# Designing a minibinder for the copper chaperone PCu(A)C

Target, PCu(A)C from the Alteromonas/Salinimonas group (possibly a single domain): MLRACSVIASVWLCSSLLTGAYASQPASAIEFERPYFAAGFDLATTAAGYARLHNLTNTHVHITHISVPEHIAKGASLHRSVSADNMVKMQKLADGLTLKPDAQLTFETGGYHVMLHNLTRPLEVGTKVPVTFHFRAQRSQQVNFSVHQLDNGGHQHHHE

Starting binder, 64 residues: QERVFLPDLGNPEDIQRLLELDEREGLFSRRSRRRLRRARRASQRAIDAGEDDTYYAPSEVERR

Folding the sequences together gives this model.
């Protein structure tokens, strides 16, 4: 009967080790909310993508560049826009983009955005585009952007 | 009519294709077509000046 107590104790220890051995997956440095590309018109060779970004860390996070699979587009880059005389001037962020600790930044029309260049074919609504965000000091982060039909401004709005 | 936000569309060839589509389908107001043509010319001037990473687009257009 003494060996039965030892066997029970050994099983209990093994169960404790298995419970303690699980490592949580590392949290992503940037949270991407509602990442999407607006589907362009037929024959468009560029596309703009948007999301809300949140730096979940207590450090500065610097995005150096972005990339997409070559079968989707020949290039991808971050741009920012400034308003000028009823036009939008769009410029590539050649030095990348820094988010301060806990900062939130919204990519939106007329602001910051992802740009795809030289699409191999039009983006199809309901598909996903994997965008890789490259960082100076962290592992890259791949984010699936959904392709949406752009709202033509005909959605519901009641003036109250 | 209805306001439409175009996705940040500055490539002059894409704007030209959109204008050709509008000619067939009557998508935009005359003022909006003028804004599109102006943006296309501004983007082409930037390209011709060697500013390949700079594009211009209309801030908004009105749908018919």
């Amino acid at each position: 009967m003494l060996r039965a107590c030892s066997v029970i104790a050994s099983v209990w220890l093994c169960s404790s080790l298995l419970t303690g051995a699980y490592a949580s997956q590392p949290a992503s440095a940037i949270e991407f909310e509602r990442p999407y590309f607006a589907a362009g018109f037929d024959l468009a060779t560029t596309a703009a993508g948007y999301a809300r970004l949140h730096n979940l860390t207590n450090t500065h996070v610097h995005i150096t560049h972005i990339s997409v699979p070559e079968h989707i587009a020949k290039g991808a880059s971050l741009h920012r826009s400034v308003s000028a005389d009823n036009m939008v001037k769009m410029q590539k962020l050649a030095d990348g983009l820094t988010l301060k600790p806990d900062a939130q930044l919204t990519f939106e029309t007329g602001g910051y955005h992802v740009m795809l260049h030289n699409l191999t074919r039009p983006l199809e609504v309901g598909t996903k585009v994997p965008v890789t965000f490259h960082f100076r000091a962290q592992r890259s982060q791949q984010v699936n952007f959904s392709v949406h039909q752009l709202d033509n401004g005909g959605h519901q709005h009641h003036h109250e | 009519q209805e306001r439409v936000f175009l996705p940040d569309l500055g490539n002059p060839e894409d704007i030209q294709r959109l204008l050709e589509l509008d000619e067939r389908e009557g998508l935009f107001s005359r003022r909006s077509r003028r804004r599109l043509r102006r943006a296309r010319r501004a983007s082409q001037r930037a390209i011709d000046a060697g500013e390949d990473d700079t594009y211009y687009a209309p801030s908004e257009v009105e749908r018919r």

The binder's first helix and the loop before it meet target F41 to T46, while its second strand pairs with target V88 to K92. All structures and binding outcomes here are computed, and none is measured. Each design mutates the parent sequence, the best so far. Residues are the binder's unless marked as the target's.

## The loops and the paired strand

Loop residue G10 grazes target M90, while D53, before the second strand, packs and pairs backbones with target K92. Which binds more strongly, G10S with D53K or the parent sequence?

Prediction: The parent, by far. The design finds no reliable pose. The loop may need glycine's flexibility, but either mutation could be responsible.

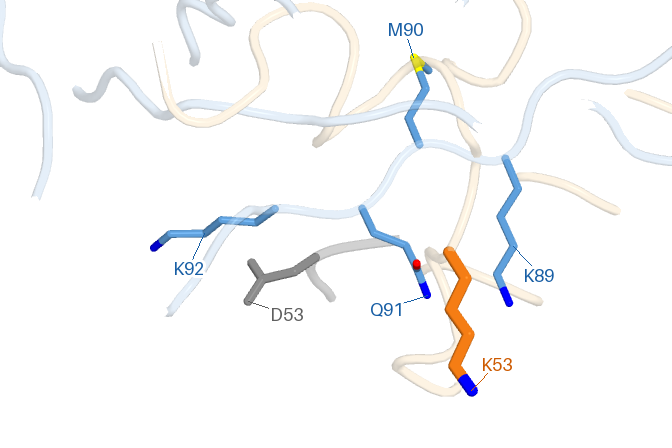
D53K laid onto the parent's pose near target K89 to K92, with the old side chain gray, the new one orange and target residues blue. In every panel, a dashed line is a polar contact in that particular model; the description keeps to bonds found in a majority of the models.

Loop residue D8 hydrogen-bonds to target Y50, G110 and H113, and T54 rests on target K89. Is D8L with T54P an upgrade?

Prediction: No, a sideways move. The pose shifts, L8 only brushes target M90, and P54 has no lasting contact. A new salt bridge from E51 to target K89 may help compensate.

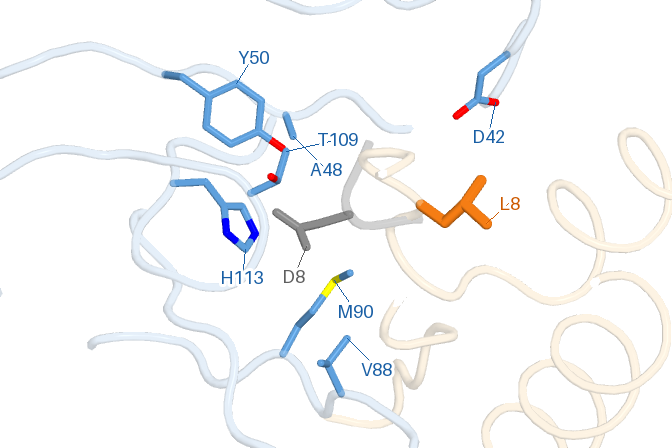
D8L near target Y50, M90 and H113.

F5, in a loop, skims target L150, and R63, in the third strand, skims target N152. Is F5V with R63Q a help, a hindrance or neither?

Prediction: Neither, really. V5 settles against target T109 and Q63 stays peripheral, suggesting neither original side chain contributes much.

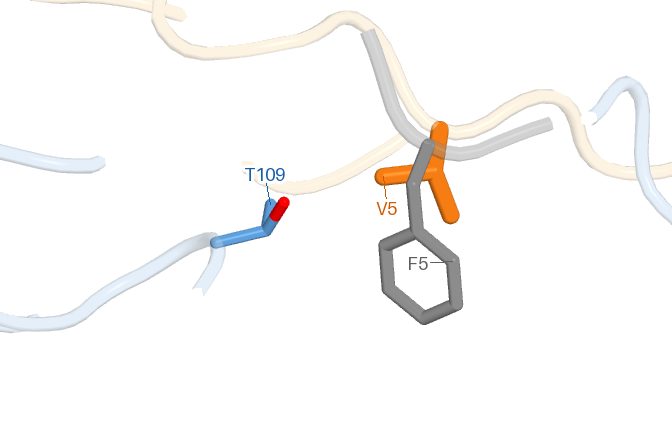
F5V beside target T109.

L21, in the first helix, lies against target F41, and strand residue Y56 against target M87 and K89. How does L21F with Y56P rank?

Prediction: Far below the parent, with no dependable pose. Proline removes a ring and a backbone NH, probably disturbing the strand, though F21 may also crowd the interface.

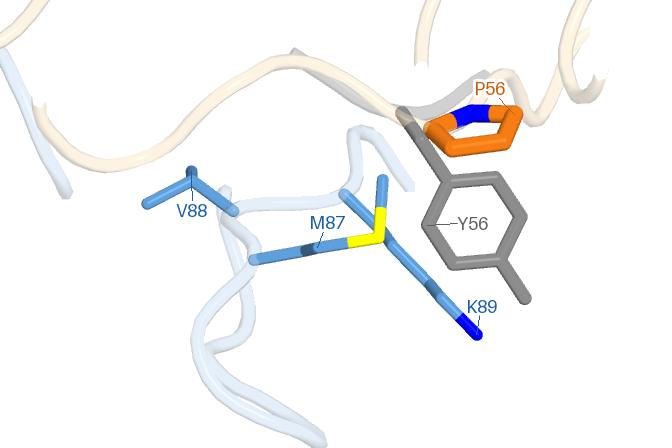
Y56P beside target M87, V88 and K89.

D8 has its polar network around target Y50, and strand residue A57 pairs backbones with target V88. Does D8L with A57S improve binding?

Prediction: No, it stays about level. S57 keeps the pairing, and L8's backbone bonds to target T46. Aspartate again appears dispensable here.

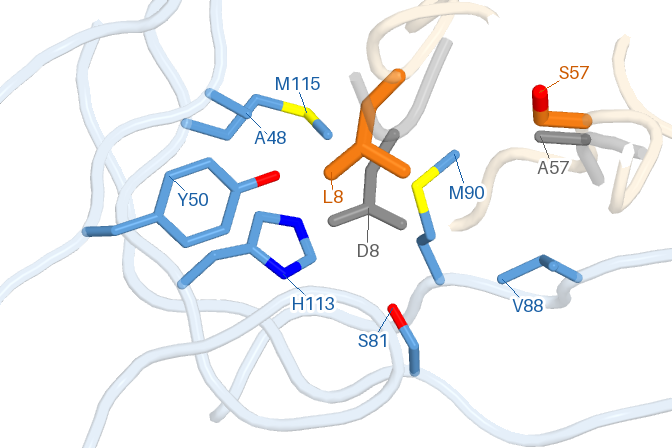
D8L and A57S near target Y50, V88 and M90.

E2, in the first strand, brushes target N152 to G154, and D53 sits against target K92. What is the verdict on E2R with D53K?

Prediction: A help, and both mutations enter the parent sequence. R2 has no stable contact. K53 packs on target K92 and H117 and bonds to target H79 through its backbone, while D52 gains a salt bridge to target K92. Lysine's reach may enable this arrangement. It also shifts suspicion for the earlier loss toward G10S.

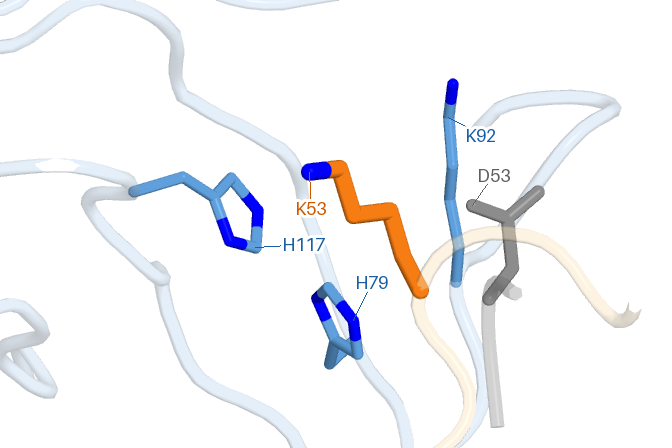
D53K among target H79, K92 and H117.

## The first helix and the strand's flanks

Strand residue R3 grazes target G153. D14, in the first helix, hydrogen-bonds to the backbones and side chains of target T45 and T46. Which is stronger, R3Q with D14E or the parent?

Prediction: The parent, by a wide margin. Q3 stays marginal and E14 keeps the bonds, but L9 and R17 leave target F41, and N11 leaves target T46. Glutamate's extra length may displace the helix.

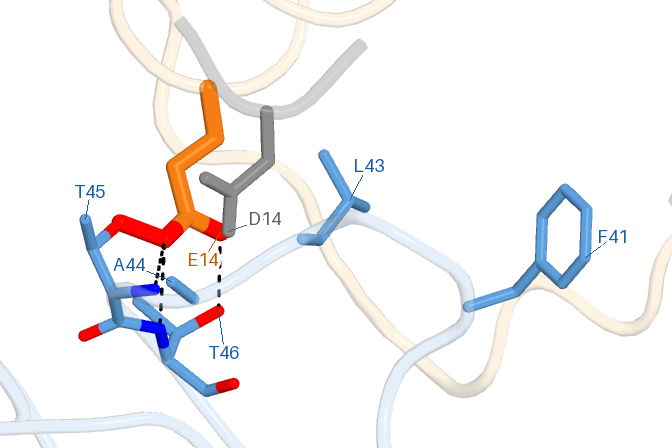
D14E beside target F41, T45 and T46.

Loop residue P7 leans on target L150, and T54 on target K89. Is P7Y with T54F an upgrade?

Prediction: No, a steep downgrade. Both rings keep those partners and F54 adds target Q91, but D52 loses its salt bridge and K53 its bond to target H79. The added bulk may unsettle that loop.

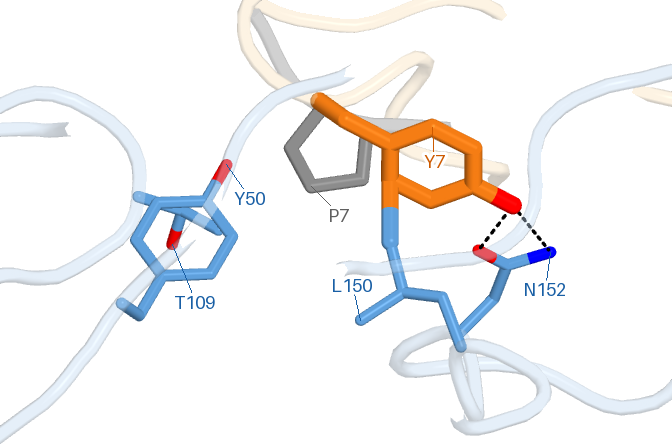
P7Y near target Y50, T109 and L150.

R3 makes only glancing contact, while Y56 covers target M87 and K89. Does R3F with Y56F help or hinder?

Prediction: Neither. F3 has no persistent partner and F56 preserves the packing, so the ring seems to matter more than its hydroxyl.

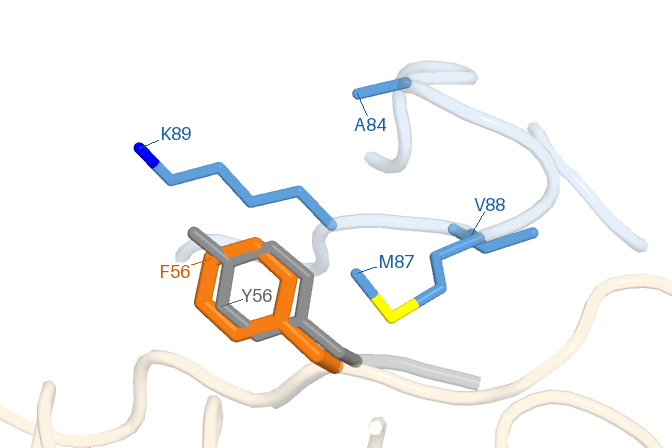
Y56F against target M87 and K89.

F5 now has no regular partner, and A57 holds target V88 by its backbone. Where does F5Q with A57K rank?

Prediction: The design appears stronger and becomes the parent. Q5 lightly touches target L150, N152 and G153. K57 keeps the pairing and packs on target V88 and M90, probably because lysine's long hydrocarbon stem suits these nonpolar residues.

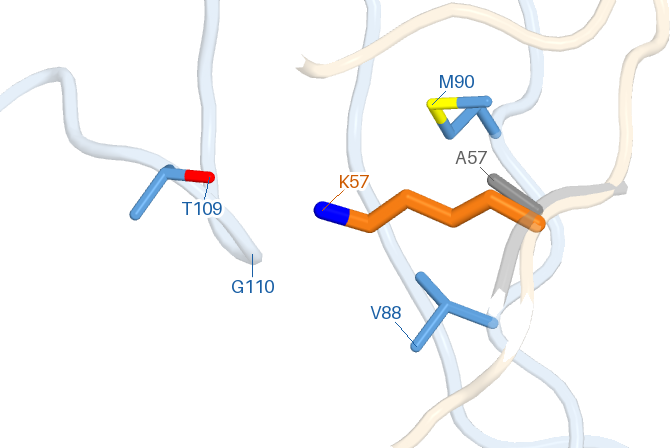
A57K against target V88 and M90.

Q5 skirts target L150, and K57 spans target V88 and M90. Is Q5M with K57E a step up?

Prediction: No, a large step down. M5 packs on target L150, while E57 keeps the pairing and target M90 but stops packing on target V88. A shorter, acidic side chain may suit this patch poorly, though M5 could share the blame.

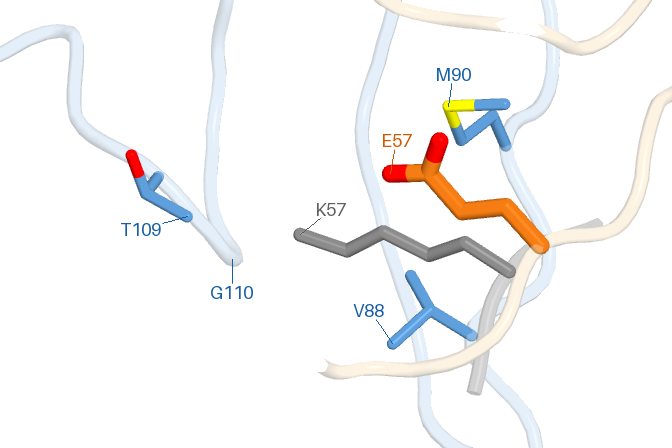
K57E beside target V88 and M90.

## The loops and helix faces

Q1, at the chain's start, has no settled contact, and G10 just reaches target M90. What is the verdict on Q1A with G10V?

Prediction: A serious hindrance, leaving no credible pose. As with serine, a side chain at position 10 may clash or prevent a turn that glycine allows.

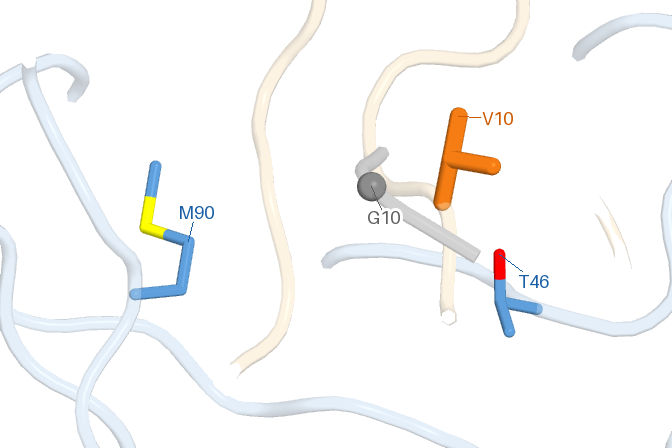
G10V near target T46 and M90.

L18, in the first helix, rests on target F41, while K53 contacts target H79, K92 and H117. Which binds better, L18F with K53E or the parent?

Prediction: The parent, by far. Yet F18 keeps its partner, and E53 adds a salt bridge to target K92 and hydrogen bonds to target S77 and H117. The contacts do not explain the loss.

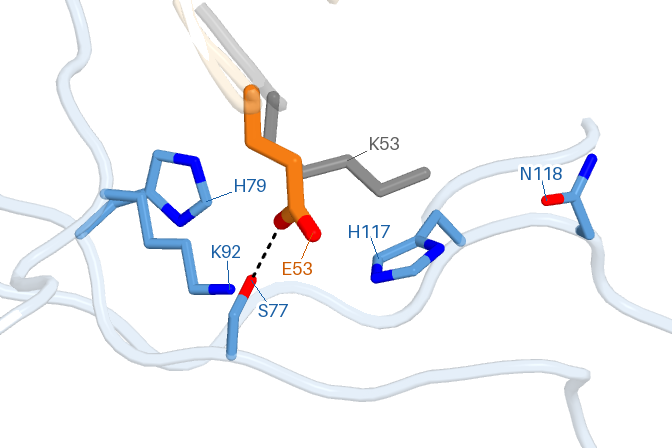
K53E among target S77, H79, K92 and H117.

Q5 sits at the interface's rim, and D14 bonds to target T45 and T46. Is Q5T with D14F an upgrade?

Prediction: No, a major downgrade, without a trustworthy pose. The likelier cause is phenylalanine, which is bulky and cannot accept aspartate's hydrogen bonds.

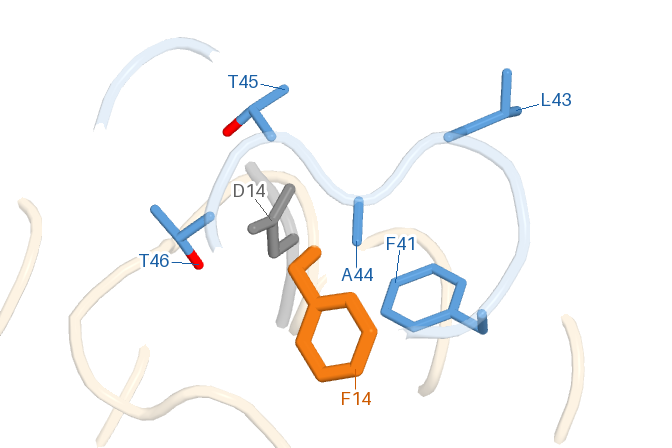
D14F laid onto the parent's pose near target T45 and T46.

A42, in the second helix, touches target M87, and Y56 lies across target M87 and K89. Does A42W with Y56N help or hinder?

Prediction: It hinders greatly, and no convincing pose emerges. Tryptophan may overfill the space, asparagine may cover too little, or both.

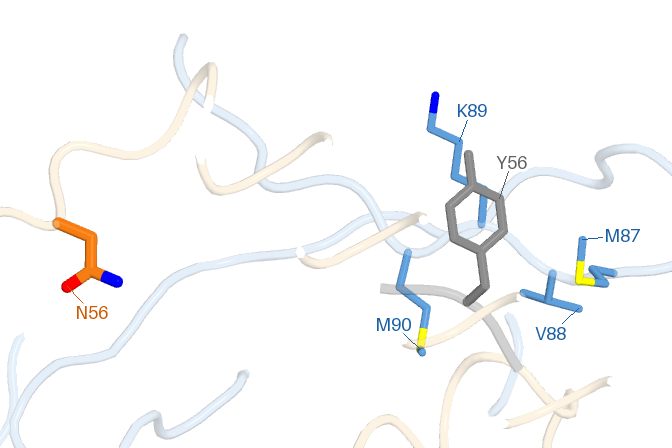
Y56N laid onto the parent's pose near target M87 and K89.

K53 packs on target K92 and H117, and S59, just past the second strand, bonds to target N86's backbone. How does K53Y with S59I compare?

Prediction: The parent binds far more strongly. I59 packs on target N86 and M87, but Y53 retains only target H117, and D52's salt bridge disappears. A rigid ring may fit this corner less well than lysine.

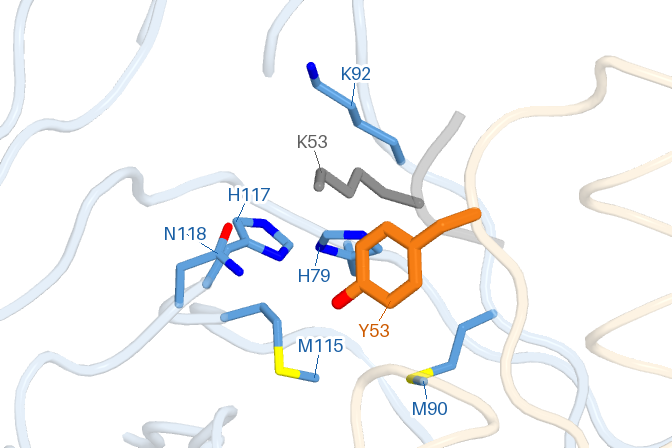
K53Y near target H79, K92 and H117.

D8 now bonds to target Y50 and packs on target M90 and T109, while S59 bonds to target N86. Is D8G with S59A an upgrade?

Prediction: Yes, and both mutations are kept. A59 only grazes target V88, G8's backbone bonds to target T46, and P7 gains packing on target A38 and Y50. Leucine makes the same backbone bond in one design without benefit, so glycine's small size or flexibility may be what counts, though A59 could contribute.

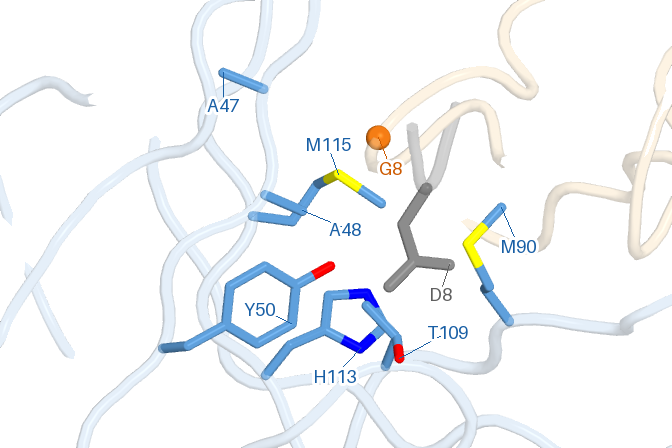
D8G near target Y50, M90 and T109.

## What the target wants

The best design carries E2R, F5Q, D8G, D53K, A57K and S59A. It is predicted to bind far better than the start, with a confidently modelled interface.

Final sequence: QRRVQLPGLGNPEDIQRLLELDEREGLFSRRSRRRLRRARRASQRAIDAGEDKTYYKPAEVERR

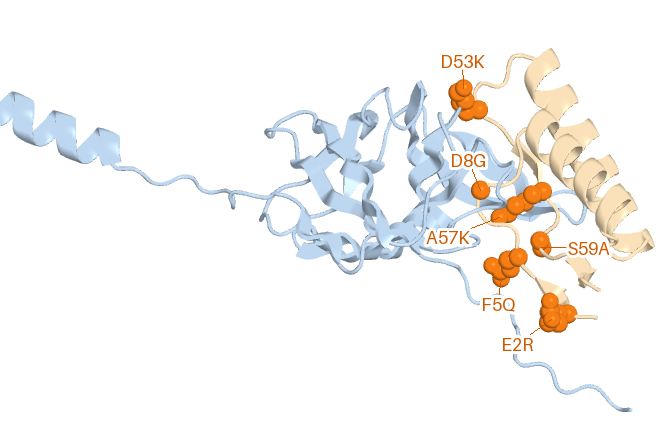
The final complex, with the target pale blue, the binder pale orange and side chains that differ from the start as orange spheres.

Because mutations come in pairs, individual preferences are inferences. Along the target's strand, the predictions favor backbone pairing from positions 55 and 57, an aromatic ring at 56 over target M87 and K89, and lysine at 57 across target V88 and M90. They also favor lysine at 53 beside target H117, with D52 bridging to target K92.

Elsewhere, they favor a short aspartate at 14 for target T45 and T46, leucine at 18 against target F41, proline at 7 against target A38, Y50 and L150, and glycines at 8 and 10.

They argue against any side chain tried at 10, a larger one at 14, proline or asparagine at 56, and glutamate at 53 or 57. New rings at 7, 18, 21, 42, 53 and 54 appear only in designs predicted to be much weaker, even when those designs gain contacts.